The site on this DUF370 domain-containing protein from Bacillaceae posed a mixed chemical problem. A binder had to satisfy exposed backbone groups along a strand, cover nonpolar side chains on both strands and helix, and accommodate the charged residues beside them. All structures and binding outcomes here were computed, not measured.

Target sequence: MFIHIGENVIIQSDDVVAILDRQLVKSSSIVSEFLEKQTQPIVELTKIEYKSVVVTVDHIYFSPLSSSTLKKRAQLILDLESVLEEEVM

Starting minibinder, 88 residues: MSLIDAIVEVAKRARREGESVVVYRPSFNVFISARPVGDKIVAFVQTDDGDMPGYVVNIYRDSRGRLRARIRAYRDLRLVGVEDVLID

Folding the sequences together gives this model.
């Protein structure tokens, strides 16, 4: 399923490796080291302050949307699909 | 064309193609994504900063053989509405 991550950019939810809060990126050495080890191209979706970092298999996106917004979108997709599987059974 | 009609059209495409699809609708300034799940279609309406309401679409034929869609609308996994529309 697709997730809109800002600025007309749509990614597949299955490609998401991590959704990182900006404050965590700035304050956590573990998170910073994780990002430094990634080799995929960086895509800056906003020229103003980013709110989250979306790591995918193909790209690292600096998104204007908050990590909580993006995590909620990803979770709603999974949860609604689970409700359907229960109805089918 | 209503938002429900737009959701149904994206759902029909996802059903026909058997895979996830996403379409931008300029008149509503939204992205509509859909994926088949079993015999139904799950769809979401997405904006940059808005909520992401979910829809479960069931496409079926009525007793006269006409194609209809039943759309269940969800907010935070709670069923908040049901629409049933002729699409034939």
């Amino acid at each position: 399923m697709f997730i809109h991550i800002g600025e007309n950019v749509i990614i597949q939810s299955d490609d998401v490796v991590a959704i990182l809060d900006r404050q965590l990126v700035k304050s956590s050495s573990i998170v910073s080291e994780f990002l430094e080890k990634q080799t995929q191209p960086i895509v800056e979706l906003t020229k103003i302050e980013y709110k989250s970092v979306v790591v995918t298999v193909d790209h690292i996106y600096f998104s204007p949307l908050s990590s909580s917004t993006l995590k909620k979108r990803a979770q709603l997709i999974l949860d609604l699909e689970s409700v359907l599987e229960e109805e089918v059974m | 064309m209503s938002l429900i009609d737009a959701i149904v059209e994206v759902a029909k495409r996802a059903r026909r193609e058997g895979e996830s699809v996403v379409v931008y609708r300029p008149s509503f300034n939204v992205f509509i994504s859909a994926r088949p799940v079993g015999d139904k279609i799950v769809a979401f309406v997405q904006t940059d900063d808005g909520d992401m309401p979910g829809y479960v679409v069931n496409i079926y034929r009525d007793s006269r053989g006409r194609l209809r869609a039943r759309i269940r609308a969800y907010r935070d996994l709670r069923l908040v509405g049901v629409e049933d529309v002729l699409i034939d």

Each candidate was made from the parent, the best design up to that point. Replacements were always in the binder, and target residues are labelled as such.

## Candidate 1: Q46R+D48A+L77V

Q46 had hydrogen-bonded to the backbone of target F2 and H4, loop residue D48 to target H4, and L77 had touched target L76, D79 and L80. With these replacements, predicted affinity fell sharply. No reliable pose emerged; losing the glutamine's hydrogen bonds was one possible cause.

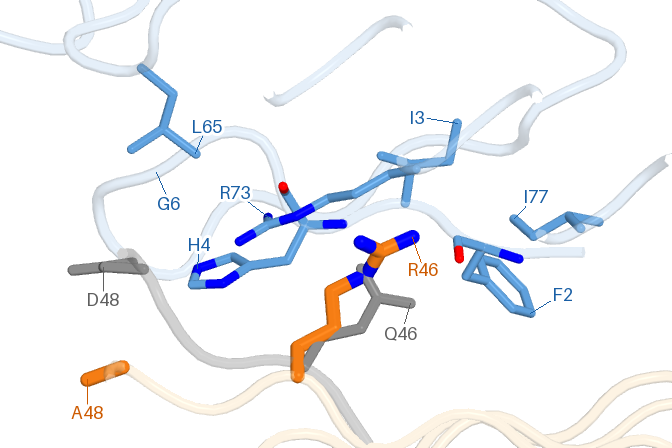
Q46R and D48A laid onto the parent's pose near target F2, H4 and R73, with old side chains gray, new ones orange and target residues blue. These views use one predicted model apiece and draw its polar contacts as dashes; the discussion ignores those that don't recur across predictions.

## Candidate 2: V22A

V22, on the first strand, had rested against target F2 and I10. Predicted binding showed no clear shift, and the parent stayed. Alanine reached only target F2, suggesting that valine's extra bulk was dispensable.

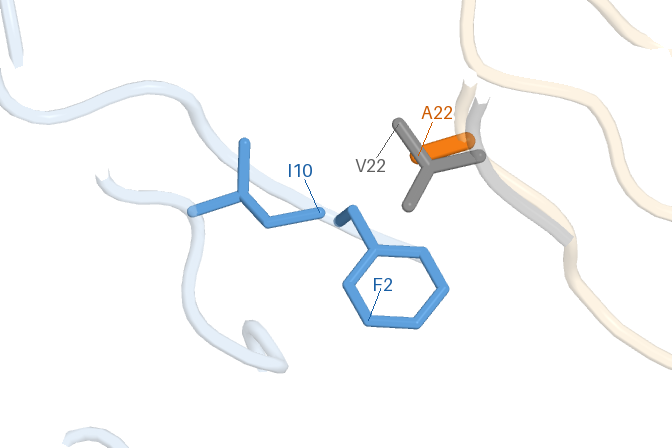
V22A beside target F2 and I10.

## Candidate 3: F31Y

F31, on the second strand, had covered target H4, N8 and I10. Expected binding was on par with that of the parent, which was retained. Tyrosine added a hydrogen bond to target N8, perhaps only repaying the cost of desolvating its hydroxyl.

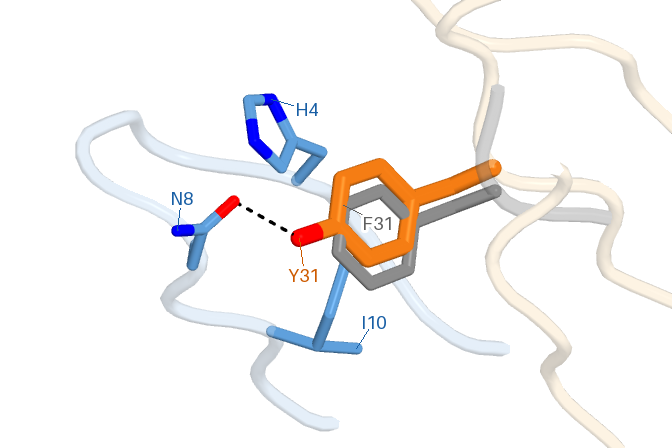
F31Y beside target H4, N8 and I10.

## Candidate 4: V37I+T47S

Second-strand V37 had touched target L84, and the T47 loop backbone had bonded to target R73. The pair strengthened the modelled association and was carried forward. I37 also reached target E81 and E85, the S47 backbone added a bond to target H4, and binder R35 gained a salt bridge to target E85. These gains plausibly outweighed D48 losing target H4.

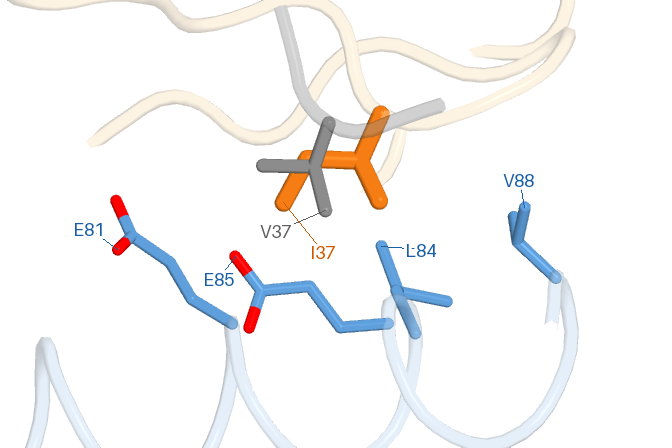
V37I against target E81, L84 and E85.

## Candidate 5: G50Y

Loop residue G50 had only grazed target T69 and R73. The calculation suggested better binding, making this the parent. Tyrosine merely brushed target R73, so the benefit may have been indirect: binder Q46, D48 and L77 gained target R73, L65 and V83 respectively, although M52 lost its helix contacts.

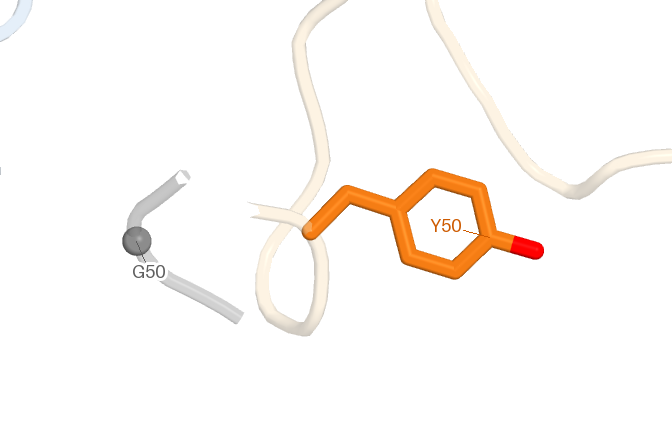
G50Y, with the old binder laid onto the new pose and no target residue close enough to draw.

## Candidate 6: I59E

I59, on the fourth strand, had made no lasting target contact. With glutamate there, predicted affinity dropped steeply. E59 also stayed clear of the target, while binder E19 gained target M1 and F2, and V22 lost target F2. The contacts did not explain so large a loss.

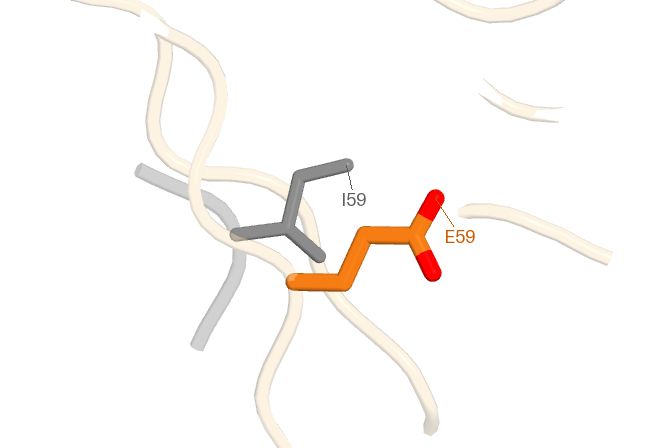
I59E, with no target residue close enough to draw.

## Candidate 7: R35Q+I37K

R35 had touched target M1 and formed salt bridges with target E81 and E85; I37 had lain against both glutamates and target L84. Predicted binding moved far downward. Q35 kept only target M1, and K37 lost target E85 and formed no bridge. Lost charge pairing was a likely contributor.

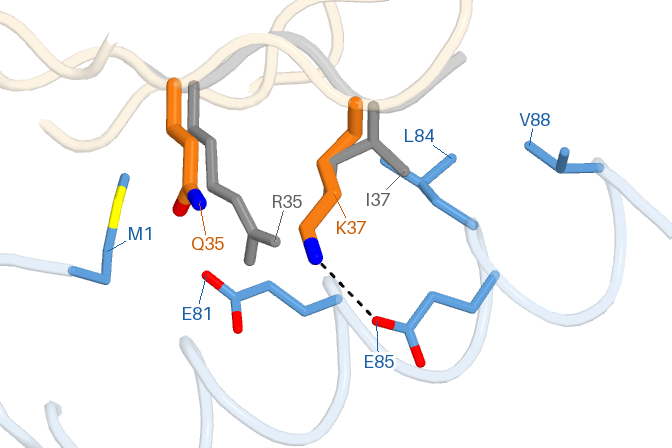
R35Q and I37K near target M1, E81, L84 and E85.

## Candidate 8: F31I+D48E+I59E

F31 had contacted target H4, N8 and I10, D48 target L65, and I59 nothing steadily. Expected binding matched the parent's, so nothing was kept. I31 held the same partners, E48 reached target P64, and binder Y24 met target N8. Since I59E alone had been costly, one or both of its companions apparently compensated.

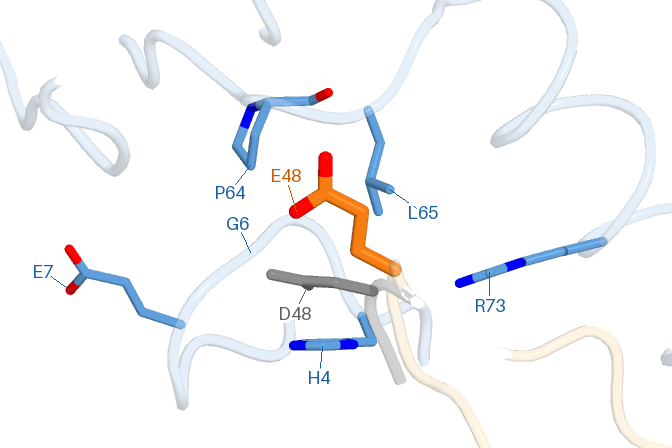
D48E near target E7, P64 and L65.

## Candidate 9: Q46V+V56L

Third-strand Q46 had bonded to the backbone of target F2 and H4, while fourth-strand V56 had touched target L80 and L84. The pair greatly weakened the predicted association. No dependable pose was found. Valine cannot make side-chain hydrogen bonds, which again implicated position 46 without isolating it.

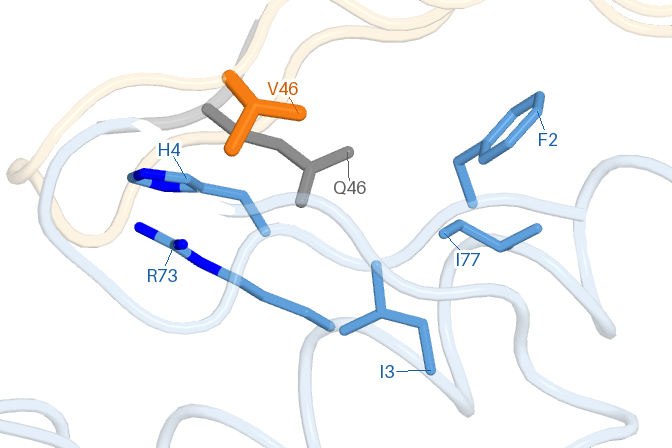
Q46V near target F2, I3 and H4.

## Candidate 10: V22E+I37V+D48N

V22 had met target F2 and I10, I37 target E81, L84 and E85, and D48 target L65. Modelling suggested much poorer binding. N48 bonded to the target E7 backbone, but V37 lost target E81 and binder K40 lost its bridge to target E87. E22 kept valine's nonpolar neighbours, probably a poor setting for a charge.

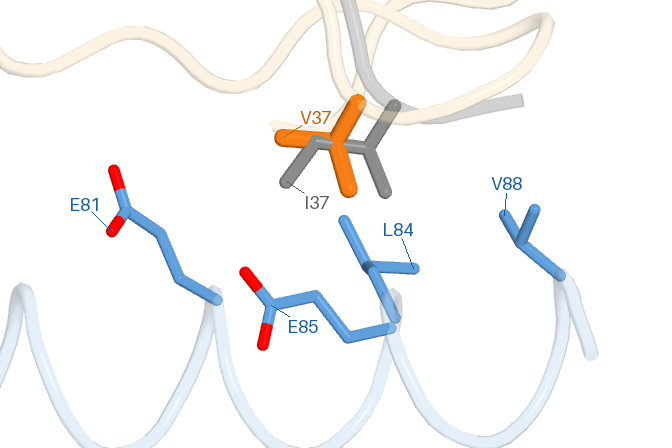
I37V against target E81, L84 and E85.

## Candidate 11: I37L+P53V+L77F

I37 had contacted target E81, L84 and E85; in the loops, P53 had skimmed target L76, and L77 had touched target D79, L80 and V83. With these replacements, computed affinity fell a long way. L37 kept its partners, V53 made no steady contact, and F77 exchanged target L80 and V83 for L76. That shift, or R35 losing its bridge to target E85, may have contributed.

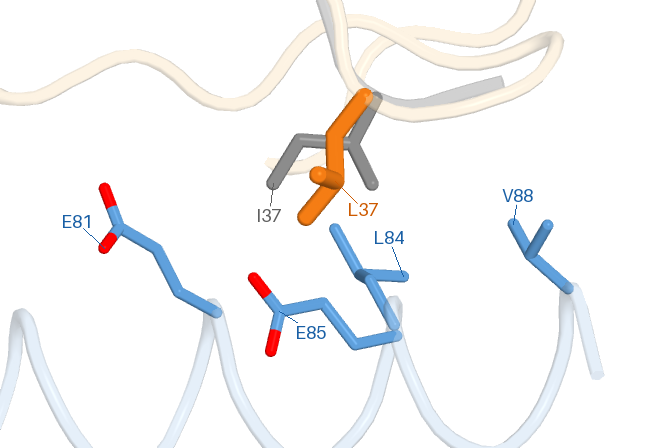
I37L against target E81, L84 and E85.

## Candidate 12: V22A+F31I+D48E

V22 had touched target F2 and I10, F31 target H4, N8 and I10, and D48 target L65. Predicted binding moved upward, and this became the parent. A22 kept target F2, I31 kept its partners, and E48 met target G6 and P64 while bonding to the target E7 backbone. Together with candidates 2 and 8, this pointed to F31I, D48E or both, possibly through glutamate's longer reach.

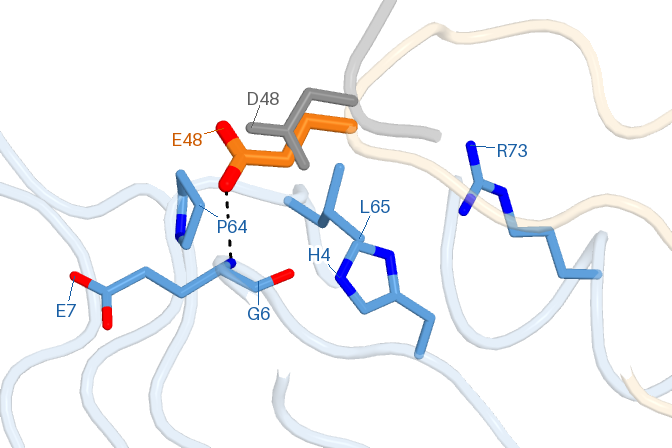
D48E near target G6, E7 and P64.

## Candidate 13: A22V+S47Y+Y50S

A22 had touched target F2, the S47 backbone had bonded to target H4 and R73, and Y50 to target K72 and R73. Expected binding was far weaker than the parent's. The binder could not be placed confidently. Valine had been tolerated at position 22, so the loop replacements seemed the likelier cause.

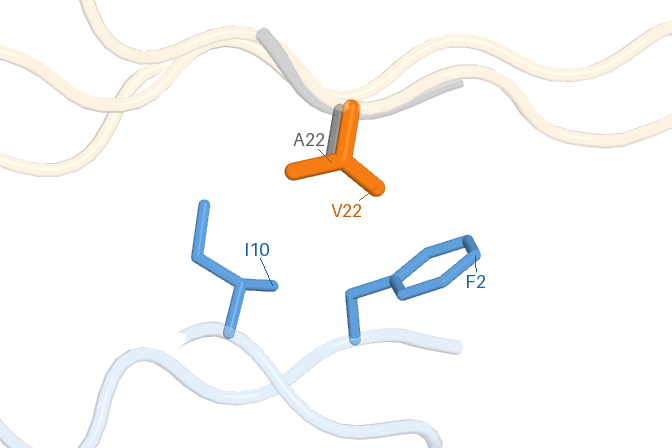
A22V beside target F2 and I10.

## Candidate 14: S20W+R35Y

Loop residue S20 had sat against target F2, and R35 had paired with target E81 and E85. These replacements severely weakened the modelled association. No trustworthy pose remained; crowding by tryptophan and loss of the positive charge were both plausible reasons.

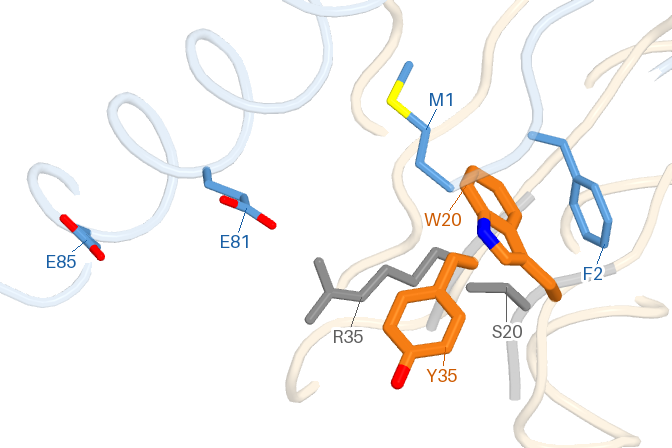
S20W and R35Y near target M1, F2, E81 and E85.

## Candidate 15: D49I+M52I+V56I

The D49 backbone had bonded to target R73, loop residue M52 had spanned target R73, L76 and I77, and V56 had touched target L80 and L84. The prediction suggested poorer binding. I49 and I56 preserved their contacts, but I52 reached only target R73. Branched isoleucine perhaps could not follow the helix as flexible methionine had.

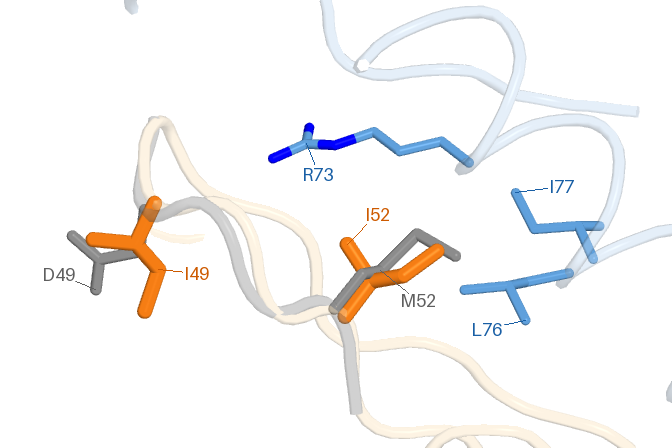
M52I and D49I near target R73, L76 and I77.

## Candidate 16: S27E+I41V+V42A

S27 and I41 had lacked steady target contacts, while third-strand V42 had pressed against target L80, E81 and L84. With these replacements, predicted affinity rose, and they were kept. E27 made no steady contact, and V41 and A42 only brushed the helix. Binder R72 gained a salt bridge to target E87, and A22 reached target I10. Smaller side chains may have let the sheet settle differently, though none was tested alone.

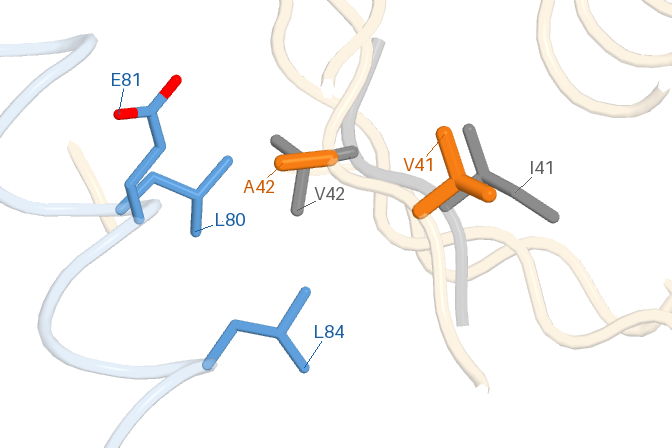
V42A and I41V near target L80, E81 and L84.

## The resulting design

Candidate 16 was the best overall, with a confidently modelled interface and far better predicted binding than the start. It carried V22A+S27E+F31I+V37I+I41V+V42A+T47S+D48E+G50Y.

Final sequence: MSLIDAIVEVAKRARREGESVAVYRPEFNVIISARPIGDKVAAFVQSEDYDMPGYVVNIYRDSRGRLRARIRAYRDLRLVGVEDVLID

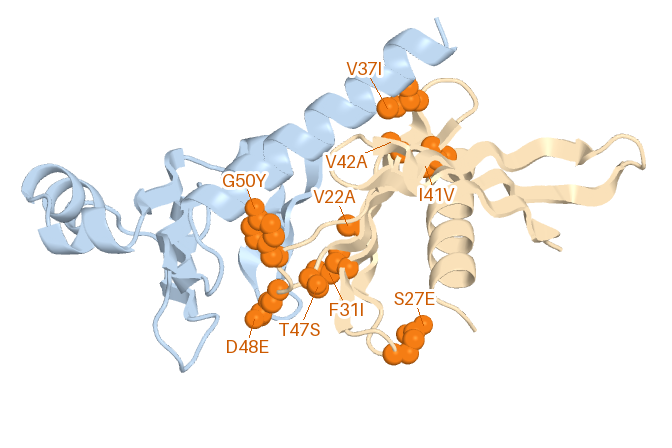
The final complex, with the target pale blue, the binder pale orange and side chains that differ from the start as orange spheres.

At the target's strands, the predictions favored glutamine at binder position 46, hydrogen-bonding to the backbone of target F2 and H4. Nearby, they accepted alanine or valine at 22 and isoleucine or an aromatic ring at 31, covering target F2, H4 and I10. The preferred loop used the backbone of S47 and D49 to engage target R73, glutamate at 48 to reach target E7, and tyrosine at 50.

Along the target's helix, they favored nonpolar cover from binder I37, F44, M52, V56, Y74 and L77, with a small residue at 42. Around that patch, positive R35, K40 and R72 paired with target E81, E85 and E87.

The predictions disfavored candidates that replaced Q46 or R35, put charge at 22, shortened M52, or combined bulk at 47 with serine at 50, though each of these lessons came from grouped replacements. Glutamate at 59 was costly on its own, so positions away from the interface also called for care.